The target is the bacterial tRNA(Arg) A34 adenosine deaminase TadA.

Target sequence: MITEKDRKYLRKCVALAAAALEKGNSPFGSILVSKDGEVLFEDHNRDAGGDNTRHPEFEIAKWAIANLTEDERKESVVYTSGEHCSMCASAHGLAGLGRIVYATSSEQLQEWKEELGAERGMLKGLAVTEVLRDIQLDGPEPELAEAIKALHYEYHRGRTKL

Starting nanobody, numbered sequentially along its chain: QVQLVESGGGVVQAGGSLRLSCAASGSDFDMILSAWYRQAPGNVRRLVAAILRSRRNPNYEDSVRGRFTISRDNAENTVSLQMNSLKPEDTAIYYCNVFVEFKETGDAENSWGQGTQVTVSS

The two are predicted to dock like this:
């Protein structure tokens, strides 16, 4: 269940997503929070340079492996503006990271992209639960849906295929 | 906490214009994303227009594109909606929505105004 403390962290993820968009990237933002509520790492999508693997959840998994013990990773929480894609979900699981809290689902994003005529890409848009076993997963958060939708609509406006 | 004060609503004849304004006040913050939503009687609240801090590429609902203009004043922490060529179907309660980031803490807040009525008579 998403708590008010969780919503505070999710709102920081939305701010990161907005920062990504202002720099020309896809509007995704994520943070890693310790069991004690400390923000350990934050990142946003950085695909504007052409590297479509530069997802914040992927960078979180790599950072956590390099900087945290196995127990610290297991006890941590990843907050994200958008549910992990299959690449990021796989990285999360392999890194032994804990609970995932997301503001908007992969299904919501797919619906918005279809409305906008955006490219579908190579990934099927699987839910995290279709990739990972036994993951504690909380989301979506309706309070934030309209803000995140607006970011994605601005990103895709004018990016239609010629 | 951020407080929002909406103004500019009212009654206008079809074809007329109104300008809505929303002023945000509170602790030291930046408005990251600002938007106007509207809710017609018996309907869900829907996005009308949104604008980022950079003011590039404002987003508009299709039915208002070309008639409404969203703008923001970063120095005054205001977001405005210029509504031209108003139609009876534009009648709704209009809500200001701002997403802010507090400079001291980096915390973010999603704030809503109380709503302002716009009524367009035939």

All structures and effects described here come from computer prediction, not measurement.

## Design 1: P58D+E101F

How does P58D+E101F affect the bound state? It is predicted to destabilise it, so the starting design remains the running best. In CDR2, Pro58 only grazes target Arg157. Asp58 gains a backbone hydrogen bond there but brings its negative charge near target Glu154, a plausible source of repulsion. CDR3 position 101 skims target Ala15 with either side chain.

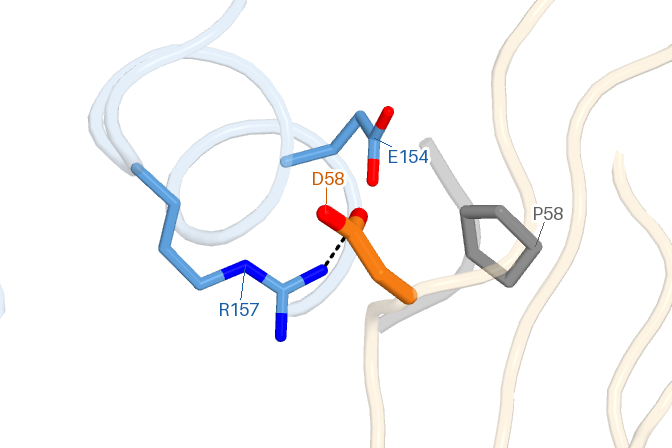
P58D beside target Glu154 and Arg157, with the old side chain gray, the new one orange and target residues blue. Here and below, any dashes link polar atoms that lie close in one sampled model; the text counts only contacts that most of the models share.

## Design 2: L33M+R53N

If L33M+R53N were built, would it beat the running best? Probably not; they are predicted to be about even, and the pair is dropped. In CDR1, Met33 rests against target Ala147 and Leu151 as leucine does. In CDR2, Asn53 trades a salt bridge with target Glu22 for a backbone hydrogen bond, and neighbouring Ser54 adds another, suggesting that the bridge is replaceable.

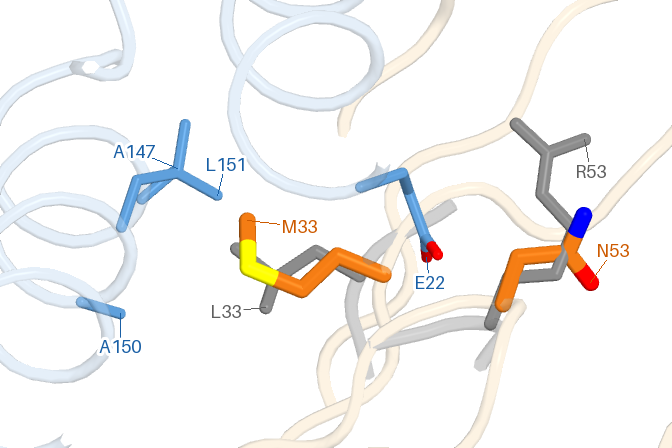
L33M+R53N with target Glu22, Ala147, Ala150 and Leu151.

## Design 3: A108Y

How does A108Y stack up on binding? It is predicted to come out ahead and becomes the running best. In CDR3, Ala108 touches only target Arg11. Tyrosine gives up a backbone hydrogen bond there but spreads across target Arg11, Lys12 and Ala15, its ring probably covering their hydrocarbon portions. Elsewhere, binder Ile32 leaves target Ala15, while binder Arg53 and Ser54 gain hydrogen bonds to target Glu22.

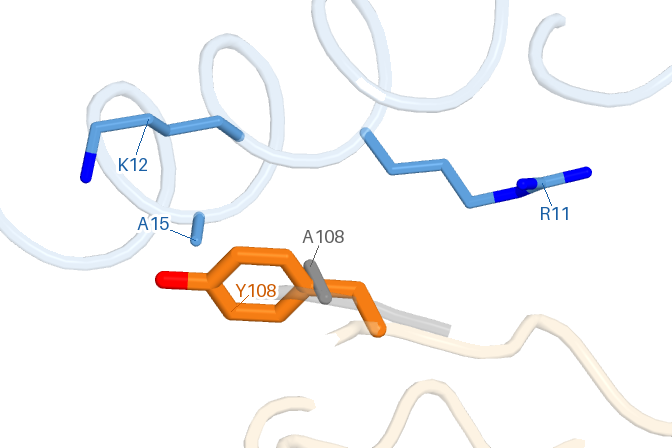
A108Y with target Arg11, Lys12 and Ala15.

## Design 4: S54R+R55I

Would S54R+R55I make a stronger or weaker candidate? Stronger, by prediction, and both CDR2 mutations join Tyr108 in the running best. Arg55 has no settled partner, whereas Ile55 lies against target Leu21 and Glu22. Arg54 keeps the backbone hydrogen bond to that glutamate and replaces serine's other bond with packing. Binder Leu47 also takes over from Asn59 and Tyr60 in contacting target Tyr153 and Arg157. Added nonpolar burial may explain the gain, though neither mutation is tested alone.

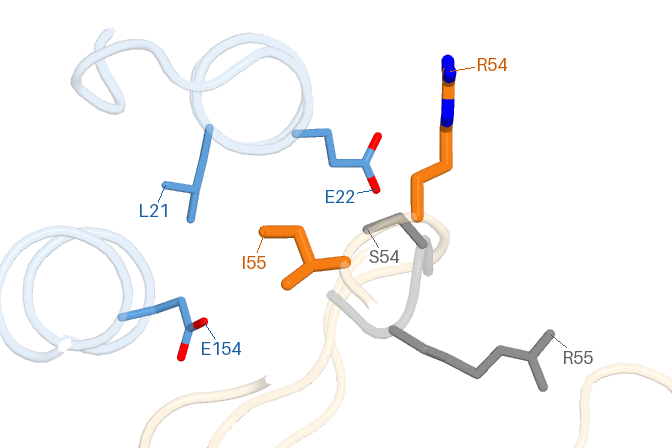
S54R+R55I with target Leu21, Glu22 and Glu154.

## Design 5: L33I+Y108F

What does L33I+Y108F do to the bound state? The modelled complex is destabilised, and the pair is discarded. Both positions keep their partners, but binder Leu52 shifts from target Ala18 and Glu22 toward Glu154, and binder Leu47 loses its backbone hydrogen bond to target Arg157. Isoleucine's branching or the missing tyrosine hydroxyl could be responsible.

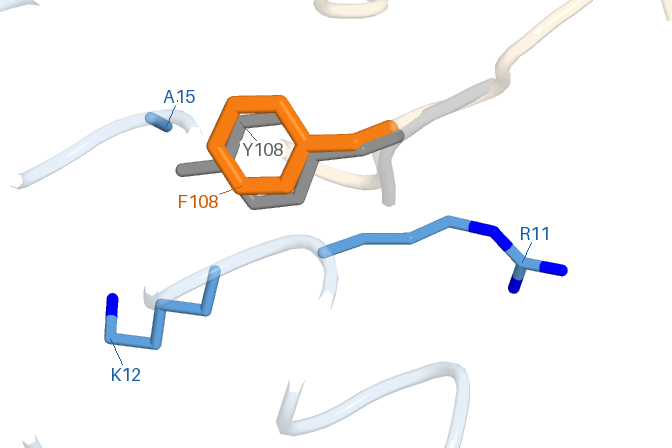
Y108F with target Arg11, Lys12 and Ala15.

## Design 6: R54W+I55N

Would R54W+I55N outdo the running best? Probably not; it is predicted to fall far short. Binder Trp54 still leans on target Glu22 but lacks the backbone hydrogen bond. Binder Asn55 abandons target Leu21 and Glu22 to hydrogen-bond with Glu154. That polar link seems a poor exchange for the loop's earlier hold.

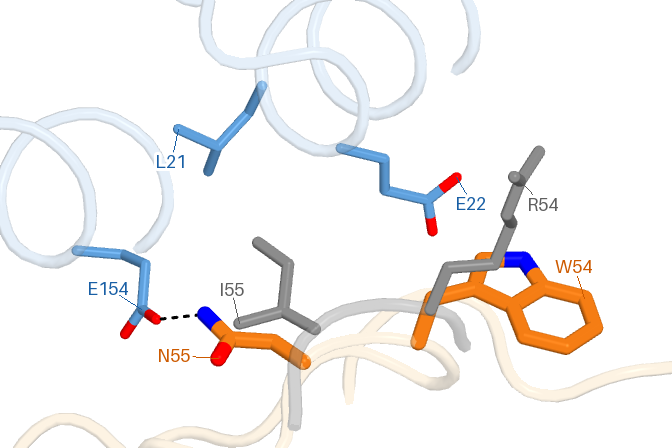
R54W+I55N with target Leu21, Glu22 and Glu154.

## Design 7: P58A

Where does P58A stand against the running best? Behind it in predicted binding. Proline and alanine both merely brush target Glu154, so direct contact explains little. Proline's rigidity may help shape CDR2, since without it binder Leu52 leaves target Ala18 and Glu22 and settles against Glu154.

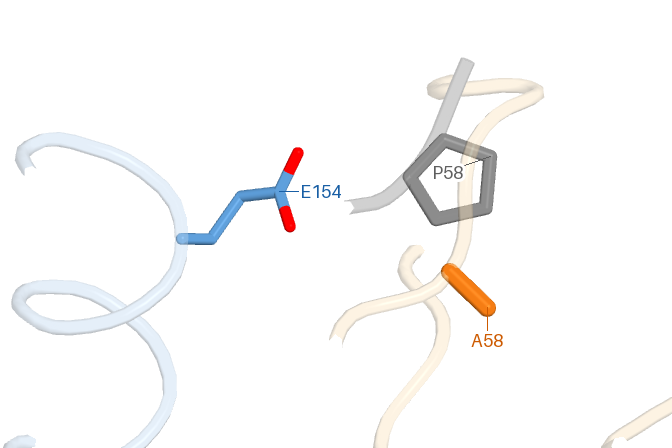
P58A beside target Glu154.

## Design 8: D107E

Is D107E a stronger or weaker candidate? Neither; predicted binding is about equivalent, and Asp107 stays. This CDR3 aspartate has no lasting target contact, and the longer glutamate only just reaches target Lys8. Opposite charges probably gain little from such a glancing encounter.

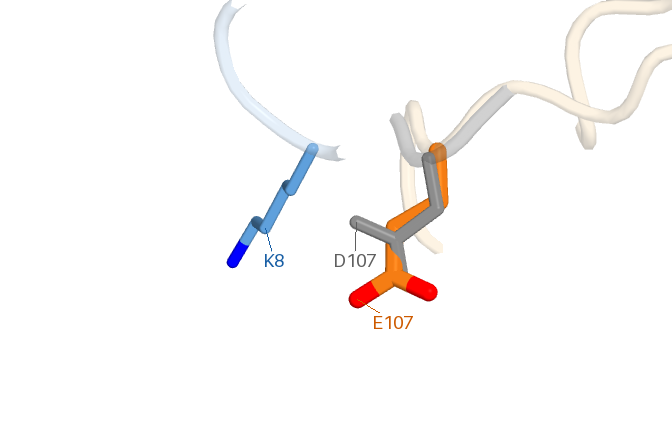
D107E beside target Lys8.

## Design 9: R54S+Y108P

How would you characterise the impact of R54S+Y108P on the bound state? It is predicted to be greatly destabilised, and the pair is rejected. No reliable binding arrangement emerges, so the new contacts are unknown. Serine is tolerated at binder position 54 in earlier designs, which casts suspicion, without proof, on proline: it removes the aromatic ring and constrains the CDR3 backbone.

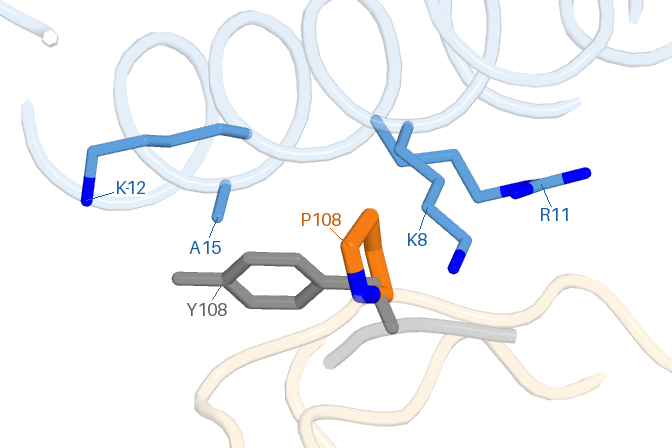
Y108P laid onto the earlier design's pose, with target Lys8, Arg11, Lys12 and Ala15.

## Design 10: Y108I

Assuming Y108I were built, would it beat the running best? Probably not; it is expected to trail by a wide margin. Isoleucine still meets target Arg11, Lys12 and Ala15, even adding a backbone hydrogen bond to Arg11. Farther away, binder Leu47 loses target Tyr153 and Arg157, and binder Arg65 approaches the like-charged Arg157. The compact, branched side chain may seat the whole nanobody differently.

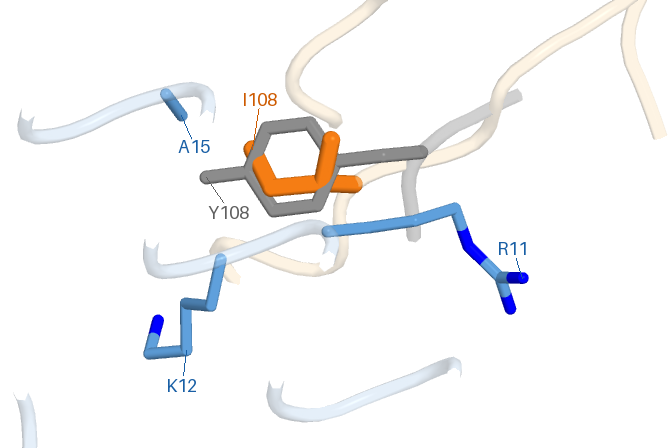
Y108I with target Arg11, Lys12 and Ala15.

## Design 11: F99L+Y108D

How does F99L+Y108D compare with the running best? It is predicted to lie far behind. Binder Phe99 and Tyr108 together cover target Arg11, Lys12, Val14 and Ala15, whereas this design cannot be placed with confidence. Aspartate might look suited to that basic patch, but charge apparently cannot compensate for losing both CDR3 rings.

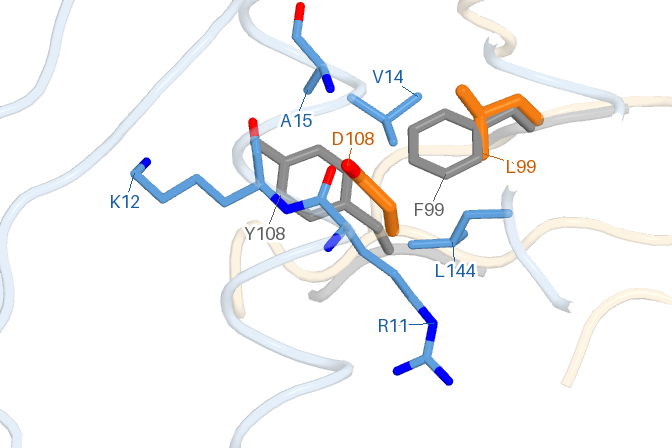
F99L+Y108D laid onto the earlier design's pose, with target Arg11, Lys12, Val14, Ala15 and Leu144.

## Design 12: L52N+I55L

Would L52N+I55L bind more strongly or more weakly? Much more weakly, by prediction, so neither mutation is kept. Binder Leu52 covers target Ala18, Leu21 and Glu22, while Asn52 turns to hydrogen-bond with target Glu154. Binder Leu55, though as hydrophobic as isoleucine, finds no steady partner, and binder Arg53 and Arg54 lose their backbone bonds to target Glu22. CDR2 appears to let go of this helix.

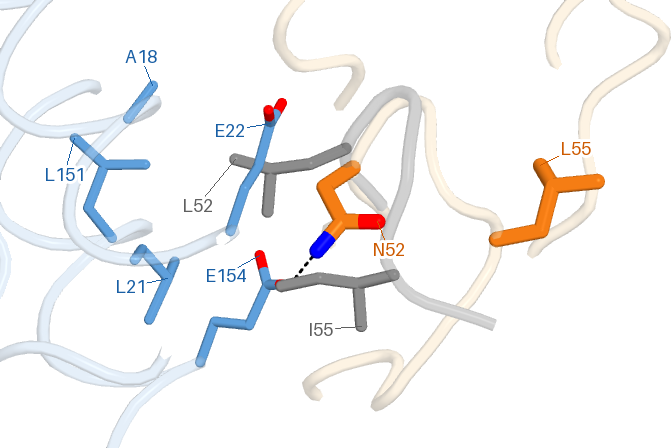
L52N+I55L with target Ala18, Leu21, Glu22, Leu151 and Glu154.

## Design 13: I55M+F99W

What happens to the bound state with I55M+F99W? It is sharply destabilised in the prediction, and the running best stands. Binder Met55 moves from target Leu21 and Glu22 to Glu154. Binder Trp99 keeps target Arg11 and Val14 but exchanges Ala15 for Leu144 and Ala147. Either new shape may disturb the fit, and a fresh salt bridge from binder Asp107 to target Lys8 does not rescue it.

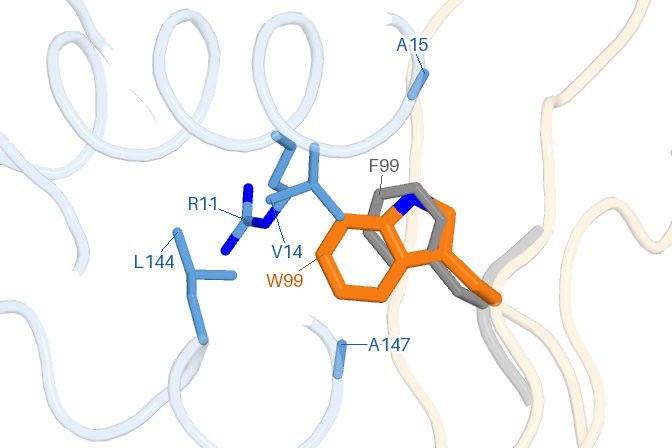
F99W with target Arg11, Val14, Ala15, Leu144 and Ala147.

## Design 14: Y108L

Would a nanobody carrying Y108L surpass the running best? Probably not; it is predicted to fall short. Leucine touches target Arg11, Lys12 and Ala15 just as tyrosine does, so the partners alone do not explain the loss. A flat, hydroxyl-tipped ring may simply match this surface better.

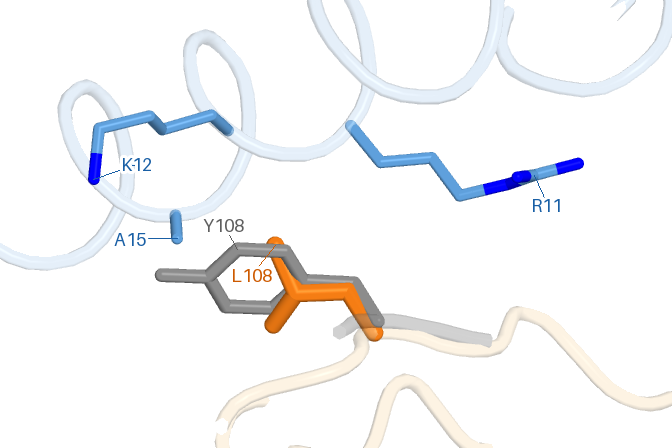
Y108L with target Arg11, Lys12 and Ala15.

## Design 15: L33F+N57Q

How does L33F+N57Q measure up on binding? It is predicted to be ahead and becomes the running best. In CDR1, Phe33 retains target Ala147 and Leu151 and also reaches Val14 and Ala18, bridging nonpolar faces of two helices. CDR2 position 57 only grazes target Glu154 before and after. The larger ring is the likelier contributor, although the mutations are not separated.

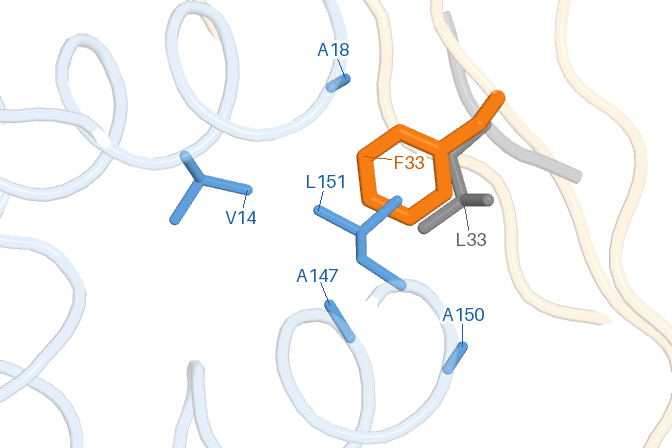
L33F with target Val14, Ala18, Ala147, Ala150 and Leu151.

## What this target wants

The best design carries L33F+S54R+R55I+N57Q+A108Y. It has a confidently modelled interface and is predicted to be a far better candidate than the start.

Final sequence: QVQLVESGGGVVQAGGSLRLSCAASGSDFDMIFSAWYRQAPGNVRRLVAAILRRIRQPNYEDSVRGRFTISRDNAENTVSLQMNSLKPEDTAIYYCNVFVEFKETGDYENSWGQGTQVTVSS

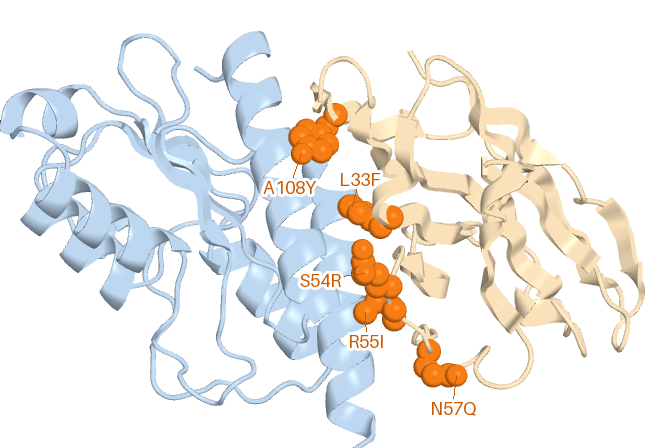
The final complex, with the target pale blue, the binder pale orange and side chains that differ from the start as orange spheres.

The predictions favor well-fitted packing along the target helix from Arg11 to Glu22. At one end they prefer binder Tyr108, the best-supported single choice, alongside Phe99. In the middle, binder Phe33 spans across to target Ala147 and Leu151. At the other end they favor hydrophobic Leu52 and Ile55 in CDR2, backbone hydrogen bonds from positions 53 and 54 to target Glu22, and Pro58, probably for loop shape. Binder Tyr37, Leu47, Val48, Asn59, Asn110 and Trp112 add packing and hydrogen bonds along target Glu143 to Lys161, and binder Arg46 forms a salt bridge with target Glu115, though none of these is tested by mutation.

The predictions disfavor alanine, leucine or isoleucine at binder position 108 and alanine at 58. On evidence from paired mutations only, they also discourage asparagine at 52 and replacing Ile55 or Phe99. Weaker designs often pull binder Leu52 off target Ala18, and a new hydrogen bond or salt bridge does not appear to repay such disturbed packing.